A phenylalanine on a strand of urease subunit gamma from Nitrososphaerota offers its ring to a binder, at a site that also takes in neighbouring loops and helices. The binder here is a 64-residue minibinder with two helices.

Target, possibly one domain of the protein: MIDIQIIIKGEKAQNSFSQKYYYPHESDEEIFFNSVQLVIARIEKKLKINLNEVLTIFLDFLVREHRKKRDIDEIKENLSKLLTHDQVLIGVPELVKKIEFSGRIDLNPKFTIVLNEPILIPEYIIKA

Starting binder: SERERLIRALERNIESNRELYREYQELLREVGGKEKKEVQFLMAPIERHTGDLERLLEKAKREA

In silico complex, binder last:
Amino acid sequence: MIDIQIIIKGEKAQNSFSQKYYYPHESDEEIFFNSVQLVIARIEKKLKINLNEVLTIFLDFLVREHRKKRDIDEIKENLSKLLTHDQVLIGVPELVKKIEFSGRIDLNPKFTIVLNEPILIPEYIIKA
Amino acid sequence: SERERLIRALERNIESNRELYREYQELLREVGGKEKKEVQFLMAPIERHTGDLERLLEKAKREA
Repeated sequence: MIDIQIIIKGEKAQNSFSQKYYYPHESDEEIFFNSVQLVIARIEKKLKINLNEVLTIFLDFLVREHRKKRDIDEIKENLSKLLTHDQVLIGVPELVKKIEFSGRIDLNPKFTIVLNEPILIPEYIIKA
Repeated sequence: SERERLIRALERNIESNRELYREYQELLREVGGKEKKEVQFLMAPIERHTGDLERLLEKAKREA
């Protein structure tokens, strides 16, 4: 069972939106995991992915690591390393300045993970 | 400007979602039975997310 709300915030609170992912049964989860495979195939073809596809990849990672009983702080750290700016469509890093995952997976306690600027910027671009 | 960058980012992601939706529509024609319902289930979130982005784009353009 997956019951996760993702809230995405730009630099200003008014530029935010949310996406609900609710898969109460194994058959519903299989549909989600099929969508993940389609996104992975696009990444393997070196195509840049959009914001919707980024959320799909982040949620897949979160679900898998949480089911492995990985510590929440480790999951948060690894989510911040999952994708780089060159893997995403131009403009995606600007749309995802802050991302919050909240809810529950299976019968585990509810949790919240907040990422700031989760799309990794290569070091040579950061030099001002 | 920051607002101009936001507008361009929204426009790019909206267009990409529409392309993705069209790719699922093509897949829908190739599959049958249970797979058809699975593909349709994947298309609904794309459509909803695109609508949310369009509303944000309209808001950003009005404030310009």

All structures and outcomes below are computed predictions about the interface, and none is measured. Each round edits the best binder so far, called the template, and is compared with it.

Problem: Binder N13, in helix 1, hydrogen-bonds to the backbone of target L51 and rests against L95. Is predicted binding preserved in the N13K variant?

Solution: No, it is reduced, and the template stays. The variant cannot be placed reliably on the target. Lysine probably fits poorly because it brings a charge where a neutral amide sat beside a hydrophobic residue.

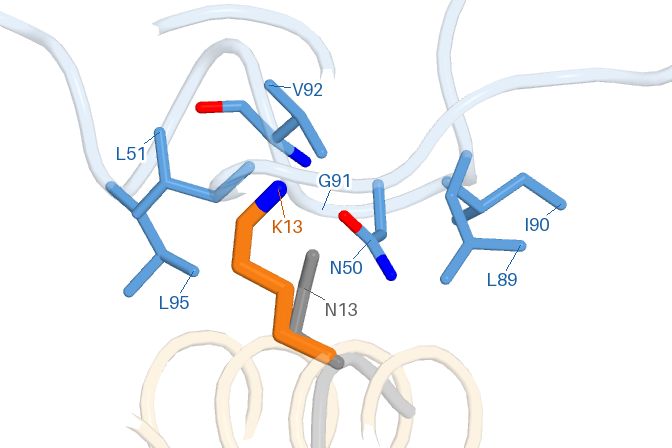
N13K laid onto the template's pose near target L51, I90 and L95, with the old side chain gray, the new one orange and target residues blue. In every panel, a dashed line is a polar contact in that particular model; only those that persist from model to model count as bonds in the text.

Problem: Binder R12, in helix 1, lies against target I90. What's the verdict on R12E?

Solution: Unfavourable, with weaker predicted binding, so it is dropped. No dependable pose emerges. Glutamate's shorter, negative side chain may cover this hydrophobic loop less well.

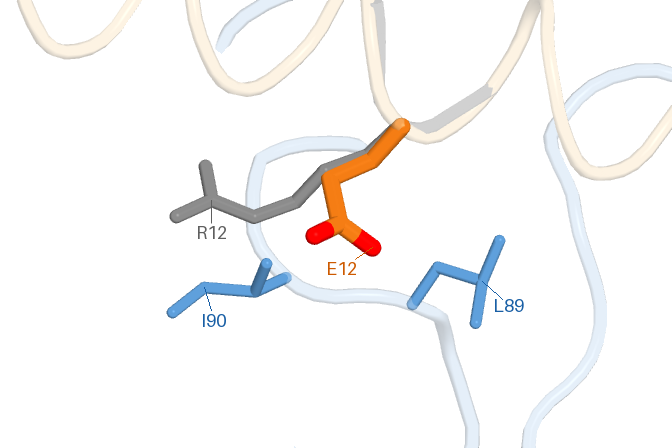
R12E beside target L89 and I90.

Problem: Binder P45, in helix 2, only grazes target Q19 and N52. Explain what P45N does to binding.

Solution: It greatly enhances predicted binding and enters the template. N45 hydrogen-bonds to target N52, and binder E38 gains a hydrogen bond to target N34, though some contacts elsewhere lapse. Asparagine supplies a polar partner, and removing proline may also relieve strain in the helix.

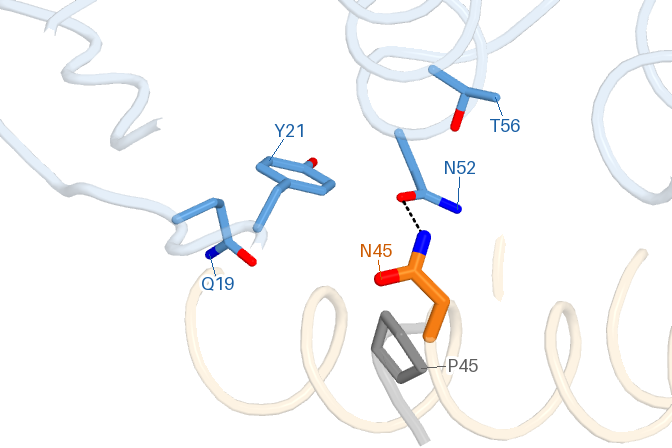
P45N with target Q19, Y21, N52 and T56.

Problem: Binder K37, in helix 2, just brushes target I31. Evaluate K37R against the template.

Solution: It is predicted to match the template and is not kept. Arginine retains the charge and the marginal contact, which suggests a peripheral position.

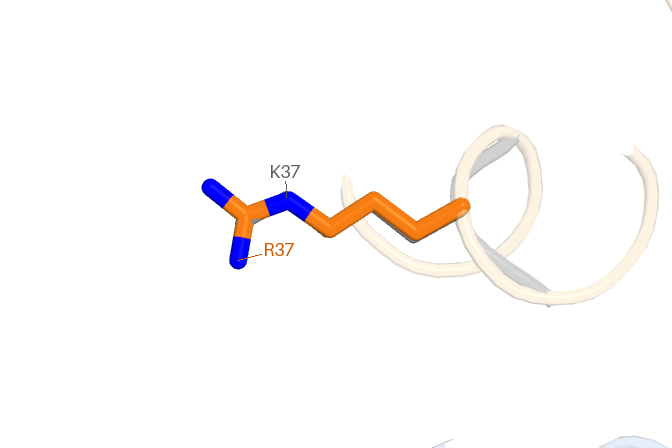
K37R, with no target residue near enough to draw.

Problem: Binder A9, in helix 1, sits against target G91 and L95. Is predicted binding preserved in the A9V variant?

Solution: No, it is sharply reduced, and alanine stays. Valine touches the same residues, so the contacts alone do not explain the loss. Its branched side chain may crowd a close approach to the target's glycine.

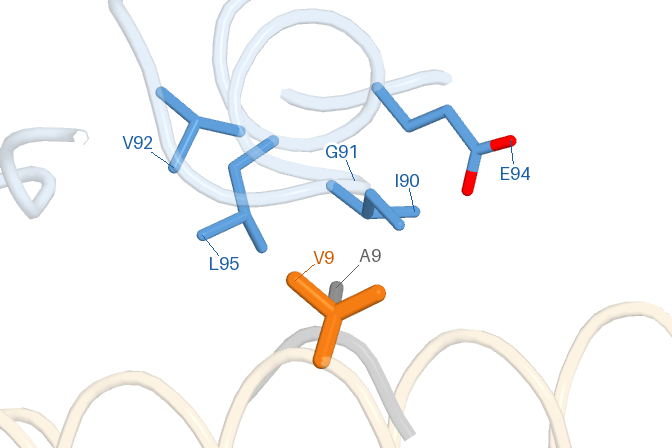
A9V with target G91, V92 and L95.

Problem: In helix 2, binder L53 touches target F17, and binder L56 touches target N15 and F17. What's the verdict on L53R with L56F?

Solution: Unfavourable, with weaker modelled binding, so both leucines stay. The new residues keep those contacts, and R53 hydrogen-bonds to target Q19 while binder D52 loses its bond to it. Added charge or bulk beside the ring could be responsible, but the edits cannot be separated.

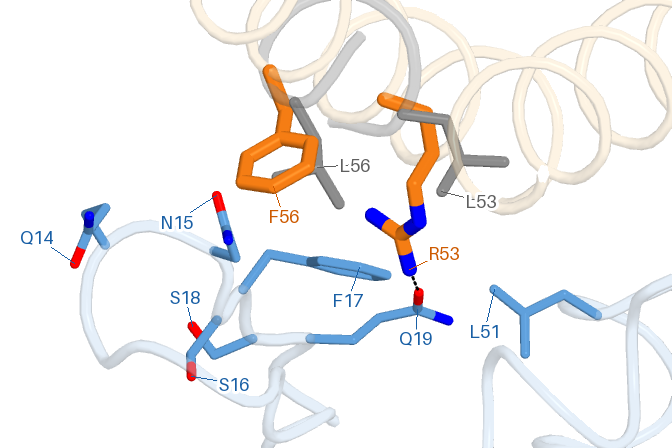
L53R and L56F around target N15, F17 and Q19.

Problem: Binder N13 hydrogen-bonds to the backbone of target L51. Explain what N13Q does to binding.

Solution: It enhances predicted binding and joins P45N in the template. Q13 keeps that bond, adds one to the backbone of target I90, and nestles against L51 and L95. The extra methylene apparently lets a neutral amide bridge these separate stretches of the target.

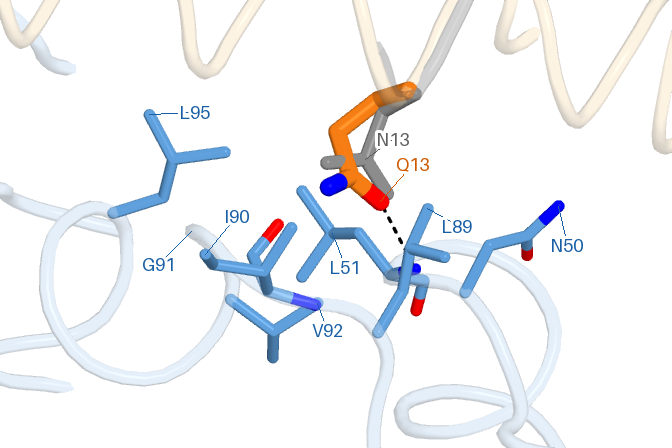
N13Q among target L51, I90 and L95.

Problem: Binder Q13 now links the backbones of target L51 and I90. Evaluate Q13R against the template.

Solution: It is predicted to fall far short, and glutamine stays. As with lysine, no reliable pose is found. The position seems to suit an amide, which both donates and accepts hydrogen bonds, better than a long positive side chain.

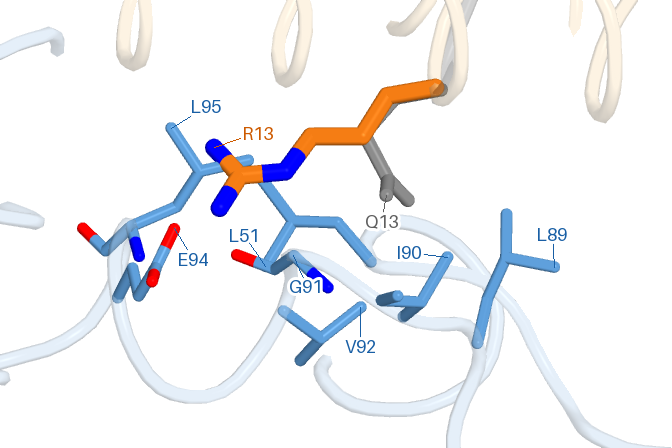
Q13R laid onto the template's pose near target L51, I90 and L95.

Problem: Binder L27, in helix 1, makes only glancing contact with target L38. Is predicted binding preserved in the L27F variant?

Solution: Yes, essentially, and the template is unchanged. F27 finds no lasting partner on the target, so its extra hydrophobic surface probably goes unused.

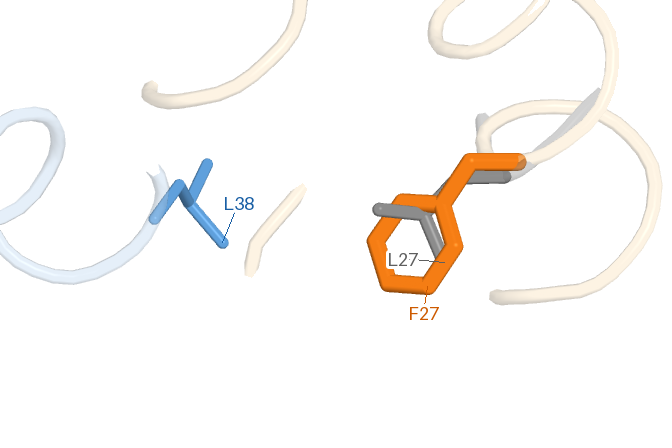
L27F near target L38.

Problem: Binder I46, in helix 2, scarcely reaches target N52. What's the verdict on I46Y?

Solution: Very unfavourable, with much weaker predicted binding, so it is dropped. Y46 presses against target N52 and E53, but binder E23 loses its salt bridge to target R42, and binder Y24 leaves target L38. The large ring may wedge the surfaces apart.

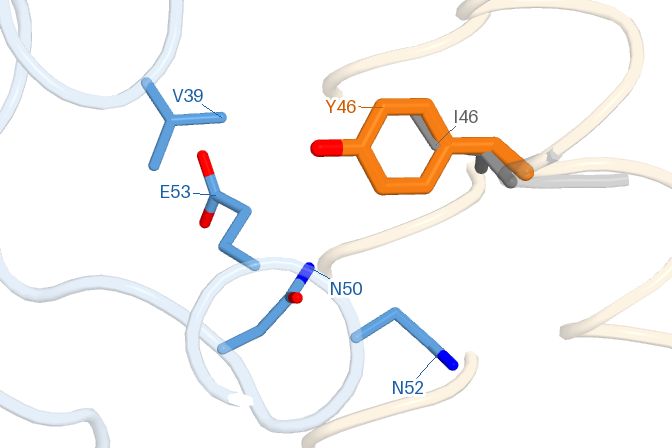
I46Y with target V39, N52 and E53.

Problem: Binder H49, in helix 2, lies against target F17, L51 and N52. Explain what H49T does to binding.

Solution: It impairs predicted binding and is not kept. T49 hydrogen-bonds to target N52 but no longer reaches F17 or L51. That shorter reach may be only part of the reason, since a side chain branched next to the backbone can also fit a helix poorly.

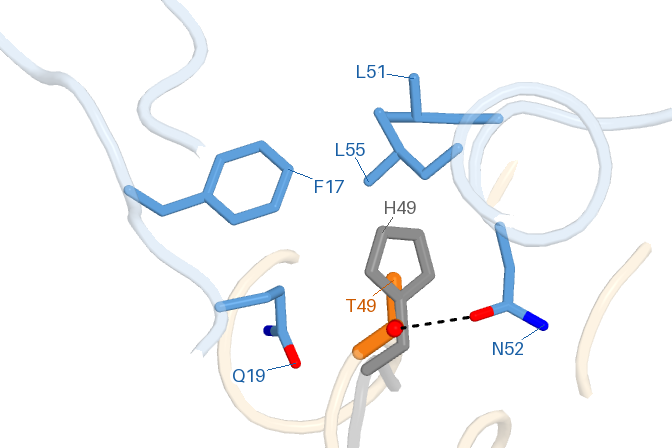
H49T with target F17, L51 and N52.

Problem: Binder K59, late in helix 2, skims target Q14. Evaluate K59V against the template.

Solution: It is predicted to do about as well, and lysine stays. V59 settles against target Q14, while binder L6 loses touch with target N15. A nonpolar contact at this polar edge seems to be worth little.

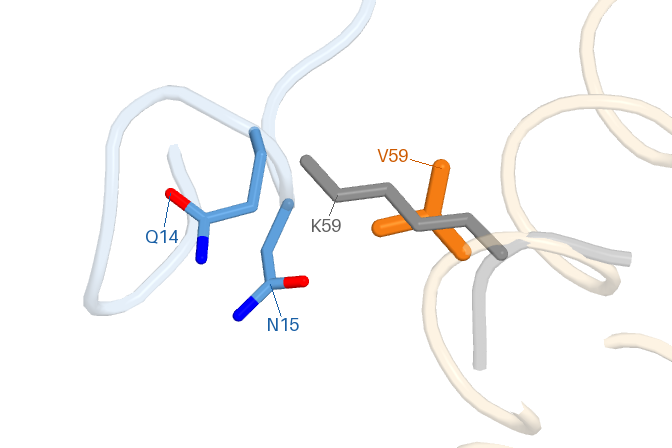
K59V beside target Q14 and N15.

Problem: Binder L20, in helix 1, touches target R42 and E53, while binder F41, in helix 2, meets target Y23, I31 and F32. Is predicted binding preserved with L20I and F41I?

Solution: Yes, essentially, and neither is adopted. Of those target partners, I20 keeps only E53 and I41 only I31. New polar contacts may compensate, with binder N17 bonding to target N52 and binder K34 pairing with target E30.

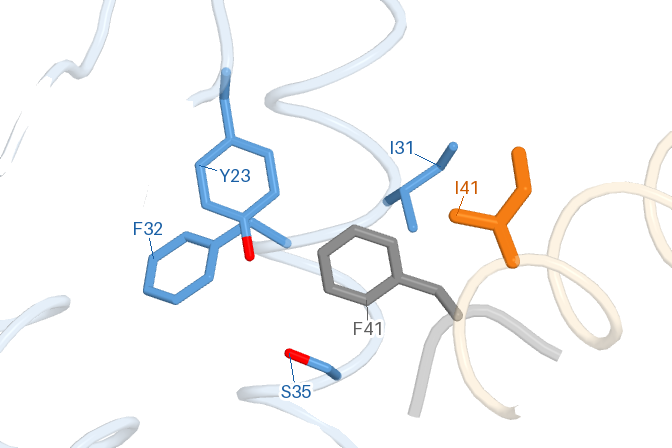
F41I with target Y23, I31 and F32.

Problem: Binder R5, in helix 1, has no persistent contact with the target. What's the verdict on R5L?

Solution: Neutral. Predicted binding is unchanged, and so is the template. Leucine finds no partner either, which probably explains why losing the charge matters so little.

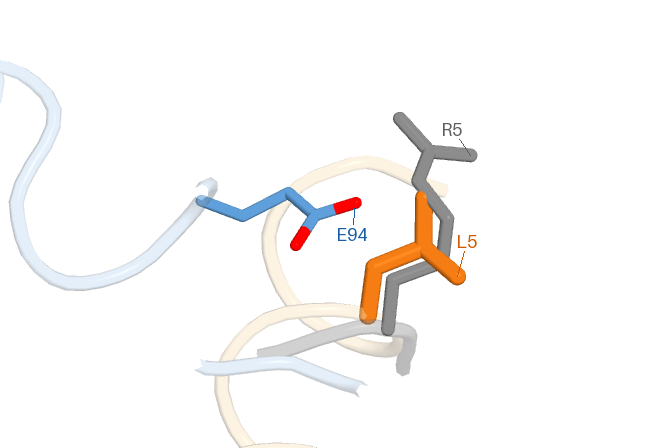
R5L near target E94.

Problem: Binder E2, in helix 1, touches target K12 and lies near the like-charged E11, while binder K37 brushes target I31. Explain what E2K with K37F does to binding.

Solution: The pair leaves predicted binding unchanged and is not kept. K2 hardly reaches target E11, and F37 still only brushes I31. Relieving charge repulsion at the binder's tip brings no evident gain, perhaps because water already screens it.

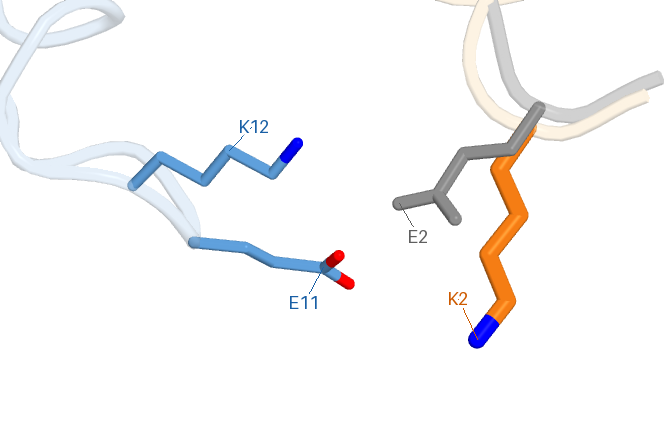
E2K near target E11 and K12.

Problem: Binder S16, in helix 1, sits against target N50 and hydrogen-bonds to it, while binder E63, ending helix 2, grazes target Q14. Evaluate S16V with E63T against the template.

Solution: The pair is predicted to do far worse and is dropped. No trustworthy pose results. Valine lacks serine's hydroxyl and is bulkier, making S16V the likelier cause, although neither edit is tested alone.

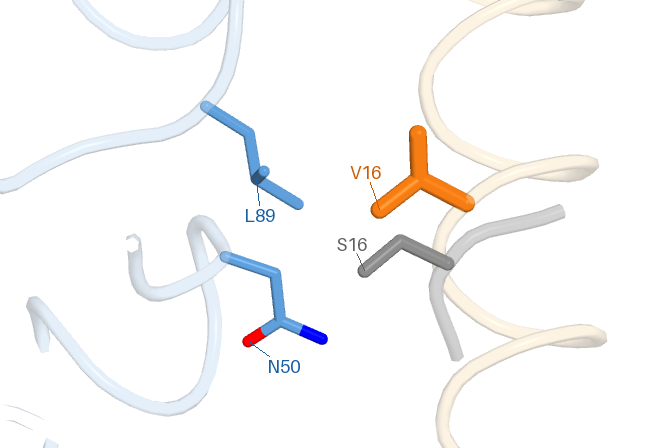
S16V beside target N50 and L89.

Problem: In helix 2, binder D52 hydrogen-bonds to target Q19, and binder L56 touches target N15. Is predicted binding preserved with D52N and L56I?

Solution: Yes, essentially, and the template stands. The new asparagine keeps the bond to target Q19 and adds one to the backbone of S18, and both new residues touch target F17. The contacts do not explain why this brings no gain.

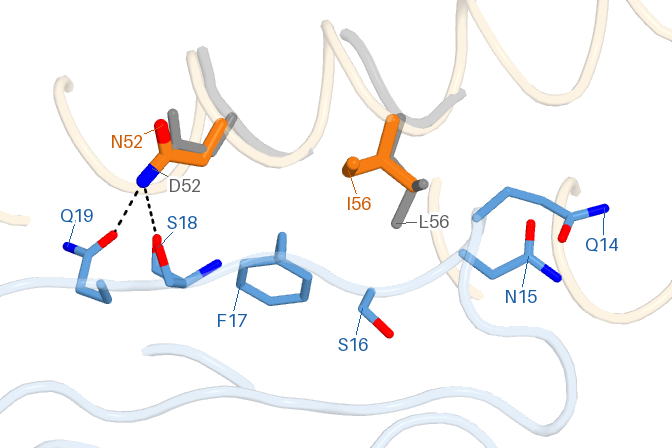
D52N and L56I along target N15, F17, S18 and Q19.

Problem: Binder L6, in helix 1, rests against target N15. What's the verdict on L6Y?

Solution: Neutral. Modelled binding is unchanged, and leucine stays. Y6 keeps that contact and also reaches target L95, so there seems to be room for a ring but little reward.

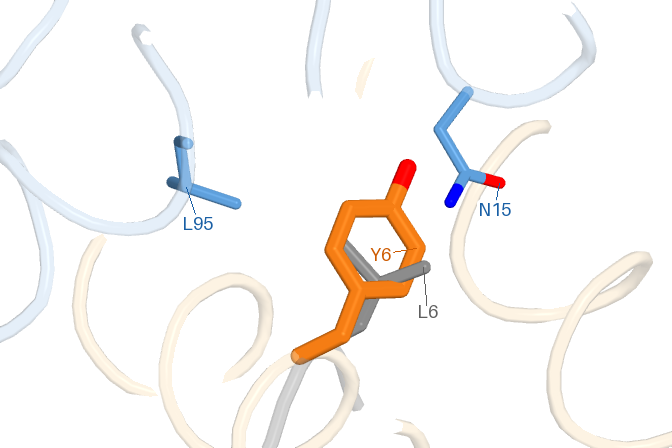
L6Y with target N15 and L95.

Problem: In helix 2, binder E38 touches target N34 and S35 and hydrogen-bonds to N34, while binder H49 meets target F17, L51 and N52. Explain what E38A with H49N does to binding.

Solution: The pair enhances predicted binding, and both edits are kept. A38 holds its contacts without the hydrogen bond, and N49 touches only target N52. Binder K34 gains a salt bridge to target E30 and binder V39 meets target L38, while binder E23 loses its bridge to target R42. Smaller side chains may let the helix reseat, but neither edit can take the credit alone. Like threonine, N49 gives up target F17 and L51, so those contacts appear dispensable in this setting.

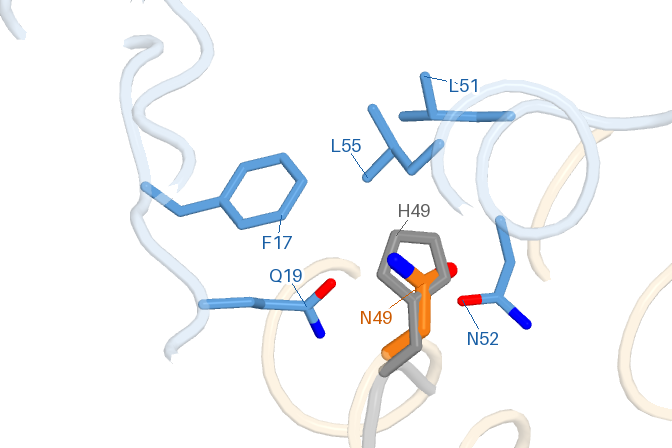
H49N with target F17, L51 and N52.

This variant is the best overall. It carries N13Q, E38A, P45N and H49N, has a confidently modelled interface, and is predicted to bind far better than the starting design.

Final binder: SERERLIRALERQIESNRELYREYQELLREVGGKEKKAVQFLMANIERNTGDLERLLEKAKREA

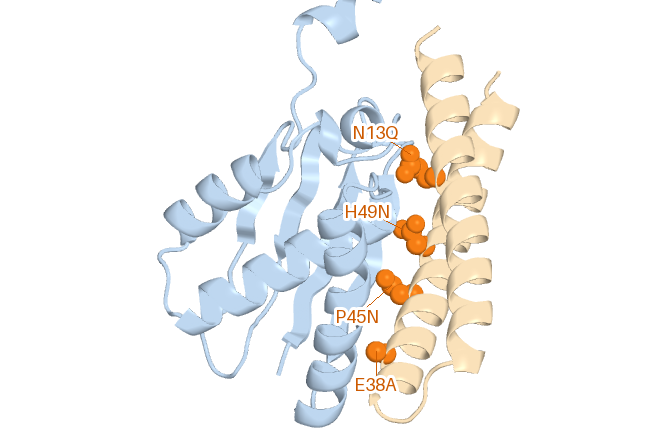
The final complex, with the target pale blue, the binder pale orange and side chains that differ from the start as orange spheres.

On binder helix 1, the predictions favor a small residue at 9 against target G91 and L95, arginine over glutamate at 12, and glutamine at 13 to bridge the backbones of target L51 and I90. They also appear to favor a small hydrogen-bonding residue at binder position 16, facing target N50.

On helix 2, they favor asparagine over proline at 45, facing target N52, and alanine at 38 together with asparagine at 49. Binder L53 and L56 give target F17 hydrophobic cover, though isoleucine at 56 is tolerated alongside D52N. Binder positions 2, 5, 6, 27, 37 and 59 accept the edits tried with little predicted effect.

The predictions argue against positive charge at binder position 13, added bulk at 9 or 46, threonine at 49, and the pairs L53R with L56F and S16V with E63T. Overall, they favor well-placed neutral amides and a close fit over larger side chains that simply touch more of the target.